Biochemist: This site on the ATP synthase epsilon chain from Rhodospirillales mixes greasy strand residues with threonines and charged groups. How does a minibinder cover such a surface while satisfying its polar atoms?

The target sequence is: MSDLSLIITTPTSVAAQLTGLRHLRAEDASGAFGIWPGHADLLTALAISVISWRGADGREGHCAVRGGVLTIRDGARIAVATREAVPGDDLRALEHDVLARFRRNVEEEGEARSGARRMHLAAIRHILAYLRPDRRRSENPGGPFAPTPDGGEDAP

The starting binder, 87 residues long, is: DEYKEYVYLYLLDMVEILVENFIGLYKEEEKTIYDKTIPDNGITQEDYEEFEERIEEYIEENYGEFVTVTVRLNAKENRIYLEIIRN

The predicted pose of the binder on its target:
């Protein structure tokens, strides 16, 4: 019987990467659901919610996510891609403080700002890709997104 | 039809999150086939083909410097094919 594995990622980080899990709880538009080993392959969009898990030794963990896509493969491999993730030990704090902040952020962004945020995110990703060890370009990669530290753009 | 637009926006948001993570984590290629779980009452294969084009155009406009995305939606098989390739 394979235990579950979990990776939670954002565009800038790996927020959690775990093995040996017996159970994971997540929430999508239909509500909260549980995943045990042997679960069917799945793709679903997550709500603004807290993901919780339990290891074989009874240890528990939690991570708030600002939406996301959860996938299950091979009955045990769980991947979550999200825009923002906050792991923590205090479920109440995550639910009351962090999720409230996430909901305010979504409400404030509005549809009209999506393009500017995406360009800013792409520029940050371009810079980070330039700095990774597997870079294959010369030192001057060029383009409109050359490294500019936080330069006063209207970004979240 | 508001329901069709809701389904389109739901699919677009999922693809966009995956694209953002793909770019930020410096991935080279992702090919995925999934059974989708969204309601699809009254959504035809022709509607899905329109969604494919709209999603691909949106991704090209906003992320085309970094990735090329292919989306195929199959109503009869209830499946999503997604391919993201770093340019």
């Amino acid at each position: 019987m394979s235990d579950l594995s979990l990776i939670i990622t954002t565009p800038t980080s790996v927020a959690a990467q775990l093995t040996g899990l017996r159970h994971l709880r997540a929430e999508d538009a239909s509500g909260a659901f549980g995943i045990w080993p042997g679960h069917a392959d799945l793709l679903t969009a997550l709500a603004i919610s807290v993901i919780s898990w339990r290891g074989a030794d009874g240890r528990e963990g939690h991570c708030a996510v600002r939406g996301g896509v959860l996938t299950i493969r091979d009955g045990a491999r769980i991947a979550v891609a999200t825009r923002e993730a906050v792991p923590g030990d205090d479920l109440r704090a995550l639910e009351h403080d962090v999720l409230a902040r996430f909901r305010r952020n979504v409400e404030e962004e509005g549809e009209a700002r999506s393009g500017a945020r995406r360009m800013h995110l792409a520029a940050i990703r371009h810079i980070l890709a330039y700095l990774r060890p597997d870079r294959r370009r010369s030192e001057n990669p060029g383009g409109p997104f050359a490294p500019t530290p936080d330069g006063g753009e209207d970004a979240p | 039809d508001e329901y069709k637009e809701y389904v389109y926006l739901y699919l677009l948001d999922m693809v966009e999150i995956l694209v953002e993570n793909f770019i930020g984590l410096y991935k080279e290629e992702e090919k995925t086939i999934y059974d989708k779980t969204i309601p699809d009452n009254g959504i035809t294969q022709e509607d899905y083909e329109e969604f494919e084009e709209r999603i691909e155009e949106y991704i090209e406009e906003n992320y085309g410097e970094f990735v090329t995305v292919t989306v195929r939606l199959n109503a009869k098989e209830n499946r999503i094919y997604l391919e993201i390739i770093r340019n």

Structural biologist: Every structure and outcome here is computed rather than measured. Initially, the binder's first helix lays Met14, Ile17 and Leu18 around target Val69. Its Asp13, Glu16 and Glu20 pair with target Arg83, while its Asn21 hydrogen-bonds to target Thr9 and nearby backbone.

Biochemist: What comes of the first step, Y6E with N41L?

Structural biologist: It ranks higher and becomes the baseline. Neither position, in the first helix and a loop respectively, holds a steady target contact before or after. The binder shifts, bringing its Asn21 against target Pro11, though costing its hydrogen bond to the Thr10 backbone. Binder Leu25 gains a backbone hydrogen bond to Pro11 and meets target Ser13. The benefit seems indirect, and neither substitution can be singled out.

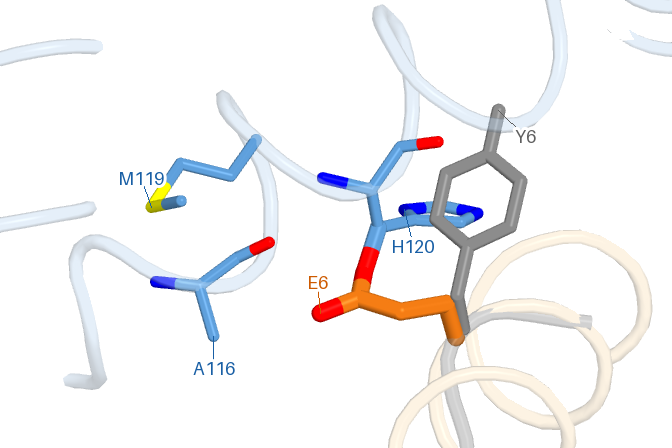
Y6E near target Ala116, Met119 and His120, with the old side chain gray, the new one orange and target residues blue. Only one of the repeated predictions is pictured each time, with dashes for its possible hydrogen bonds; only those that persist from model to model count as bonds in the text.

Biochemist: And L25F, at the end of the first helix?

Structural biologist: That is predicted to impair binding, so leucine stays. Leucine rests on target Thr9 and Ser13, whereas phenylalanine only grazes target Pro133, with the binder differently placed. The rigid ring may be too bulky for the original spot.

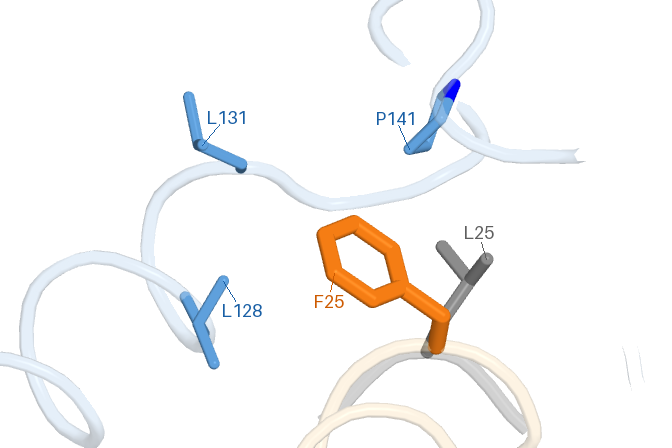
L25F with target Leu128, Leu131 and Pro141.

Biochemist: What about P39M and D40I in the loop after the first strand?

Structural biologist: The ranking hardly moves, and neither is kept. Proline's faint touch on target Leu43 disappears, and neither new hydrophobic side chain finds a lasting partner.

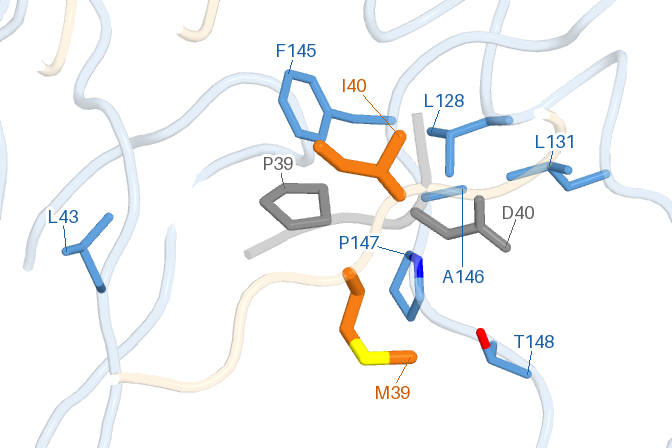
P39M and D40I with target Leu43, Leu128, Leu131 and Phe145 through Thr148.

Biochemist: How does F51H fare in the second helix?

Structural biologist: It is expected to help and joins the baseline. Neither ring has a steady hold on the target. The binder shifts and its Lys36 settles against target Leu42, but the contacts offer no clear explanation.

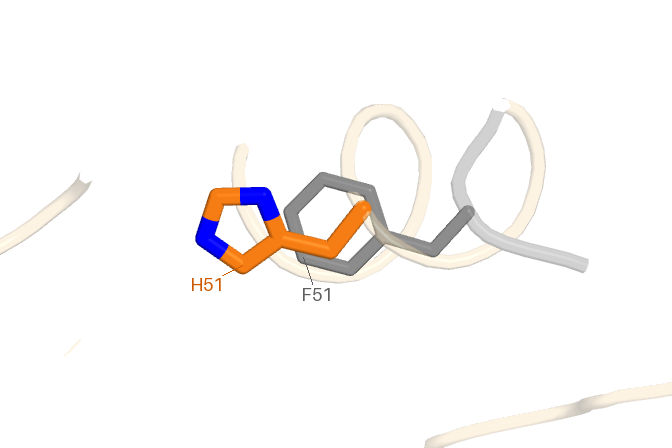
F51H, with no target residue close enough to draw.

Biochemist: Next, L18I, I38R and R79V together?

Structural biologist: They rank lower and are dropped. Binder Ile18 retains target Val69 and adds Phe145, while position 79, in the third strand, remains uninvolved. Loop residue 38 leaves target Leu43 for a salt bridge with Asp28 and contact with Phe33. Meanwhile binder Ile17 loses Val69, and Leu25 its backbone bond to target Pro11. The new contacts may not repay that disturbance, though the blame cannot be divided.

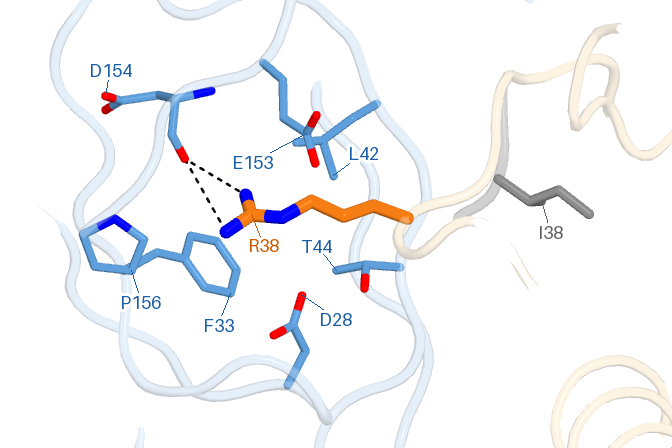
I38R with target residues including Asp28, Phe33, Leu42 and Thr44.

Biochemist: What of D35E and K36T in the first strand, with D40A?

Structural biologist: The set is expected to hurt, so the baseline stands. Binder Lys36 pairs with target Asp41 and lies against Leu42 and Leu43. Threonine keeps only Leu43, which the new Glu35 and Ala40 merely brush. Binder Met14 and Ile38 lose that leucine, as does the backbone hydrogen bond from Thr37. Loosening here plausibly outweighs fresh contacts with target Pro141 and Leu128.

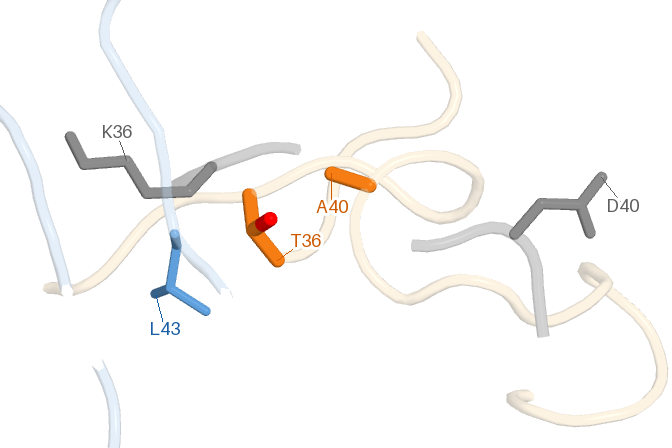
K36T and D40A with target Leu43.

Biochemist: And the combination of L25V, K36A and E53K?

Structural biologist: It is predicted to improve binding, and all three carry forward. Binder Val25 preserves leucine's contacts with less bulk. Ala36 keeps target Leu42 but gives up Leu43 and the Asp41 salt bridge, so that bridge appears dispensable. Position 53, in the second helix, stays out of the interface. Binder Met14, Asn21 and Tyr26 gain packing against target Thr44, Thr9 and Pro141, respectively. Smaller side chains may allow a closer fit, but no substitution is isolated.

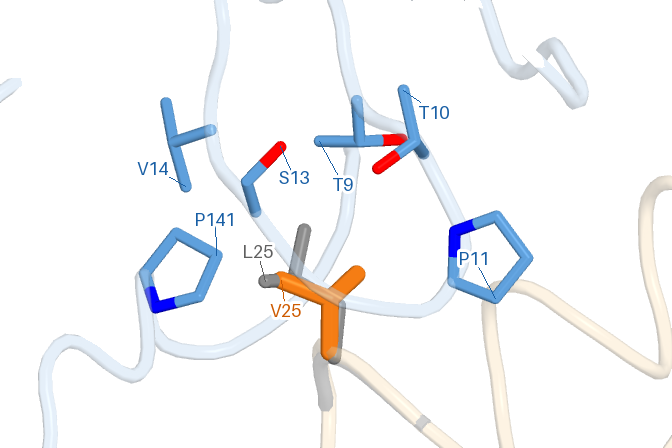
L25V with target Thr9, Thr10, Pro11, Ser13, Val14 and Pro141.

Biochemist: Where does N21S with I38W land?

Structural biologist: Far lower in the ranking, and both are discarded. Binder Asn21 hydrogen-bonds to target Thr9 and the backbones of Thr10 and Thr82, while nestling against Pro11 and Ala81. Serine retains only the Thr9 bond, and hydrogen bonds from binder Tyr10 and Val25 vanish too. Trp38 still meets target Leu43, as isoleucine does. Losing an amide that both donates and accepts hydrogen bonds is the likelier cause, although tryptophan's bulk could contribute.

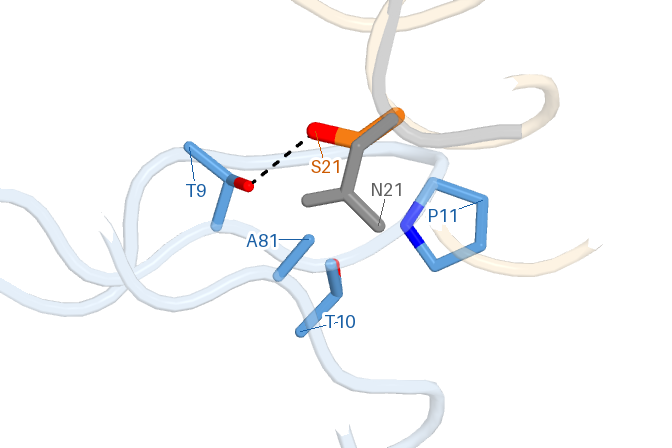
N21S with target Thr9, Thr10, Pro11 and Ala81.

Biochemist: What does N62Y do?

Structural biologist: Predicted binding is essentially unchanged, and asparagine stays. Neither side chain at this second-helix position engages the target consistently.

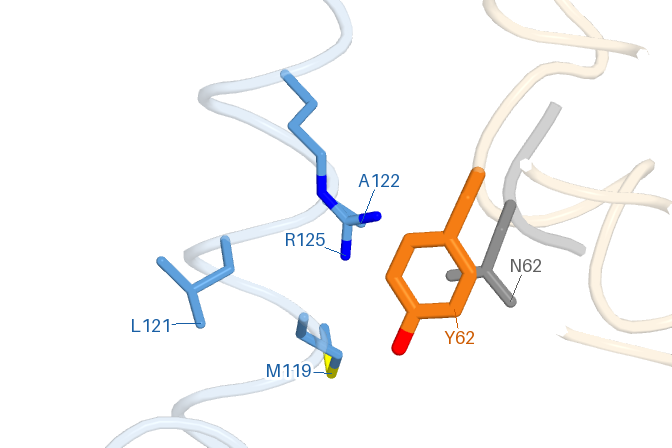
N62Y with target Met119, Leu121, Ala122 and Arg125.

Biochemist: And shortening a loop acid with E29D?

Structural biologist: It ranks about level and is not adopted. Glutamate lies against target Gly142 and Gly143, contacts that aspartate lacks. Binder Val25 trades its backbone bond for packing on target Pro11 and Thr12, Tyr10 loses its bond to target Ala45, and Tyr26 leaves target Pro141. These interactions seem either modest or replaceable.

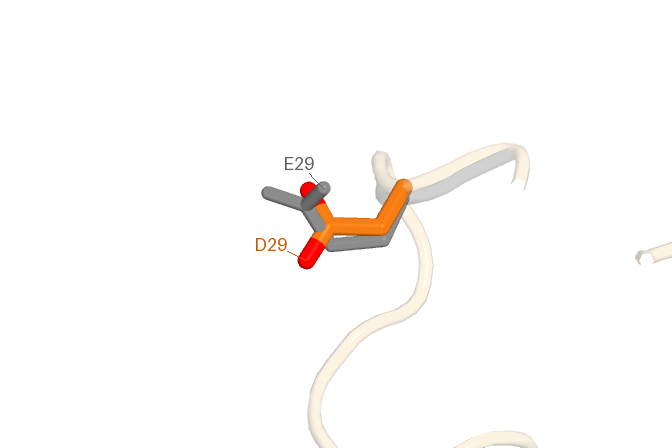
E29D, with no target residue near enough to show.

Biochemist: How about K27H in the same loop?

Structural biologist: It is expected to make little difference, so lysine remains. A glancing contact with target Leu131 gives way to equally faint ones with Arg135 and Asn140. Binder Glu20 gains a hydrogen bond to target His120, and Tyr63 reaches target Leu121, without evident benefit.

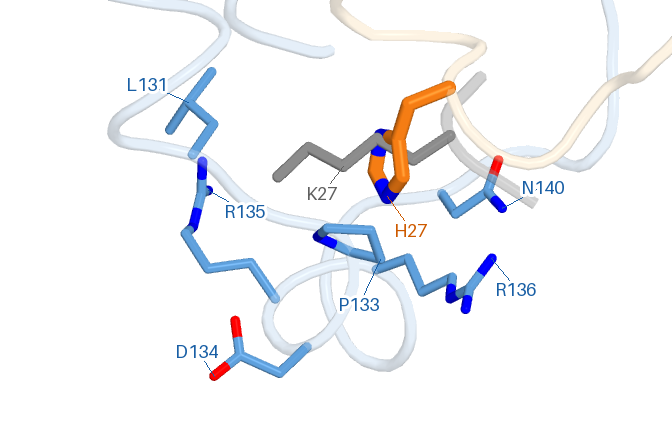
K27H with target Leu131, Pro133 through Arg136, and Asn140.

Biochemist: What follows from V25N, K27S and A36Y?

Structural biologist: This step is predicted to impair binding and is set aside. Binder Asn25 bonds to the target's Thr10 backbone but loses valine's contacts with Thr9, Pro11 and Ser13. Ser27 only skims target Ala146. Tyr36 spreads from target Leu42 across Leu43, Thr71 and Arg73, hydrogen-bonding to the arginine, yet the packing recently gained by binder Met14, Asn21 and Tyr26 is undone. Either polarity at 25 or bulk at 36 could be responsible.

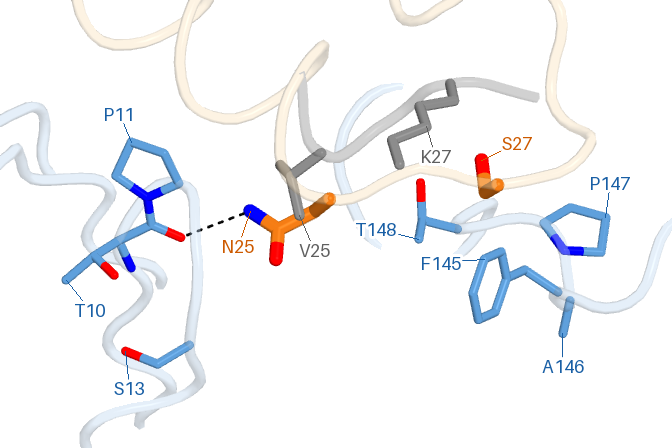
V25N and K27S with target Thr10, Pro11, Ser13 and Phe145 through Thr148.

Biochemist: And M14S, in the middle of the first helix?

Structural biologist: It ranks about the same, and methionine is retained. Methionine spans target Leu43, Thr44, Ala45 and Val69, while serine scarcely reaches the last two. The contacts don't explain why losing so much packing is tolerated.

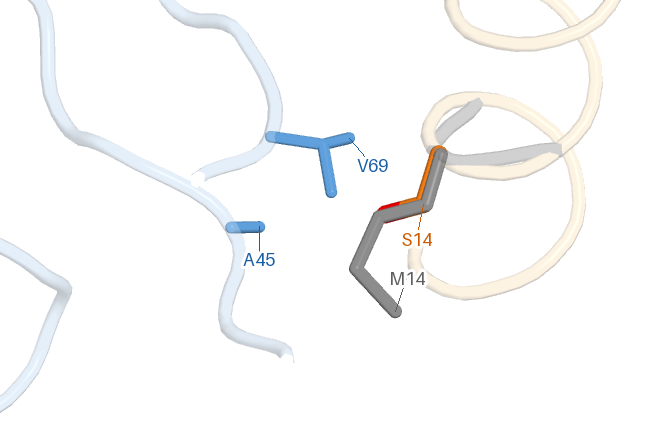
M14S with target Ala45 and Val69.

Biochemist: What happens with E28N?

Structural biologist: No real change in binding is predicted, and the baseline holds. This loop residue loses its contact with target Asn140, suggesting that neither the contact nor the charge matters much.

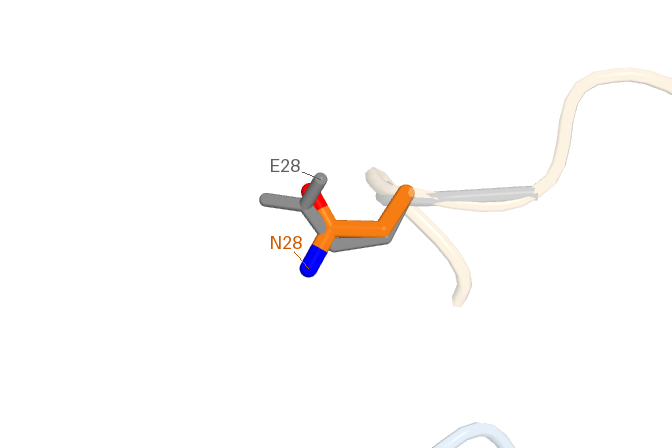
E28N, with no target residue within drawing range.

Biochemist: How do N21Q, V25L and E65D compare with the baseline?

Structural biologist: They rank lower and are not kept. Binder Gln21 still bonds to target Thr9 and Thr82, but swaps the Thr10 backbone bond for one to Thr9 and leaves Pro11. Leu25 keeps valine's contacts and adds target Thr12, while position 65, in the second helix, has no steady partner. Binder Ile17 loses target Thr82, and Tyr26 loses target Pro141 and Gly143. The longer amide may displace the helix, though restoring leucine could also matter.

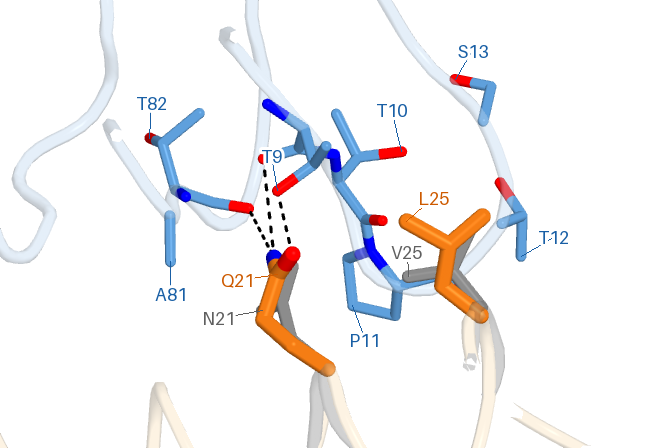
N21Q and V25L with target Thr9 through Ser13, Ala81 and Thr82.

Biochemist: And T37K in the first strand?

Structural biologist: It is expected neither to help nor to hurt, so threonine stays. The hydrogen bond to target Asp41 goes, but the backbone pairing with Leu43 survives. That pairing needs no particular side chain, which may explain the tolerance.

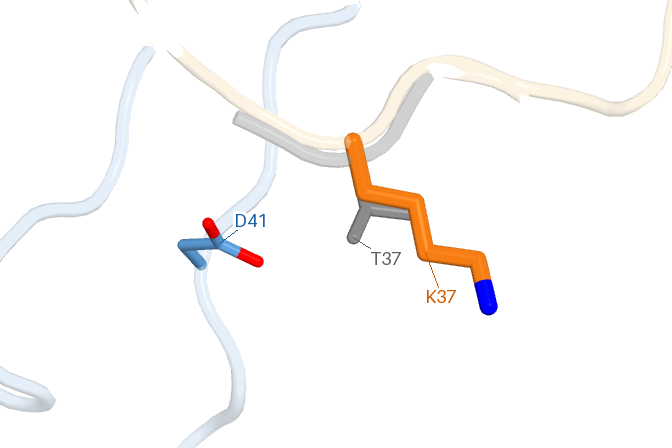
T37K with target Asp41.

Biochemist: Which design comes out best overall?

Structural biologist: The one carrying Y6E, L25V, K36A, N41L, F51H and E53K. It ranks far higher than the start, with a confidently predicted interface.

Its sequence is: DEYKEEVYLYLLDMVEILVENFIGVYKEEEKTIYDATIPDLGITQEDYEEHEKRIEEYIEENYGEFVTVTVRLNAKENRIYLEIIRN

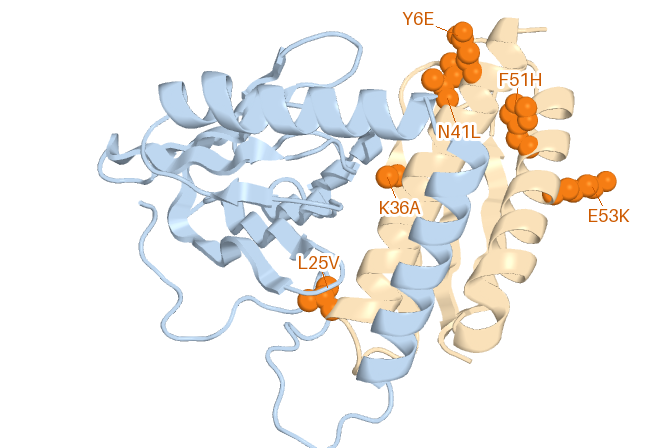
The whole final complex, with the target pale blue, the binder pale orange and side chains that differ from the start as orange spheres.

Biochemist: So what does this target want from a binder?

Structural biologist: The predictions favor a helix with hydrophobic Ile17 and Leu18 over target Val69 and acids at 13, 16 and 20 around target Arg83, although Ile17 and those acids are never varied. They favor asparagine at 21, bonding to target Thr9, Thr10 and Thr82, and an aliphatic residue such as valine at 25. Alongside, binder Tyr34 and Ile38 cover target Leu43, the backbone at 37 pairs with it, and a small Ala36 meets target Leu42.

They disfavor phenylalanine at 25. Serine or glutamine at 21, asparagine at 25, threonine or tyrosine at 36, and arginine or tryptophan at 38 also look risky, but appear only in combinations. Binder positions 14, 27 to 29 and 37 tolerate the substitutions tried. Extra contacts alone do not promise better predicted binding, and some favored changes, such as His51, make no steady contact at all.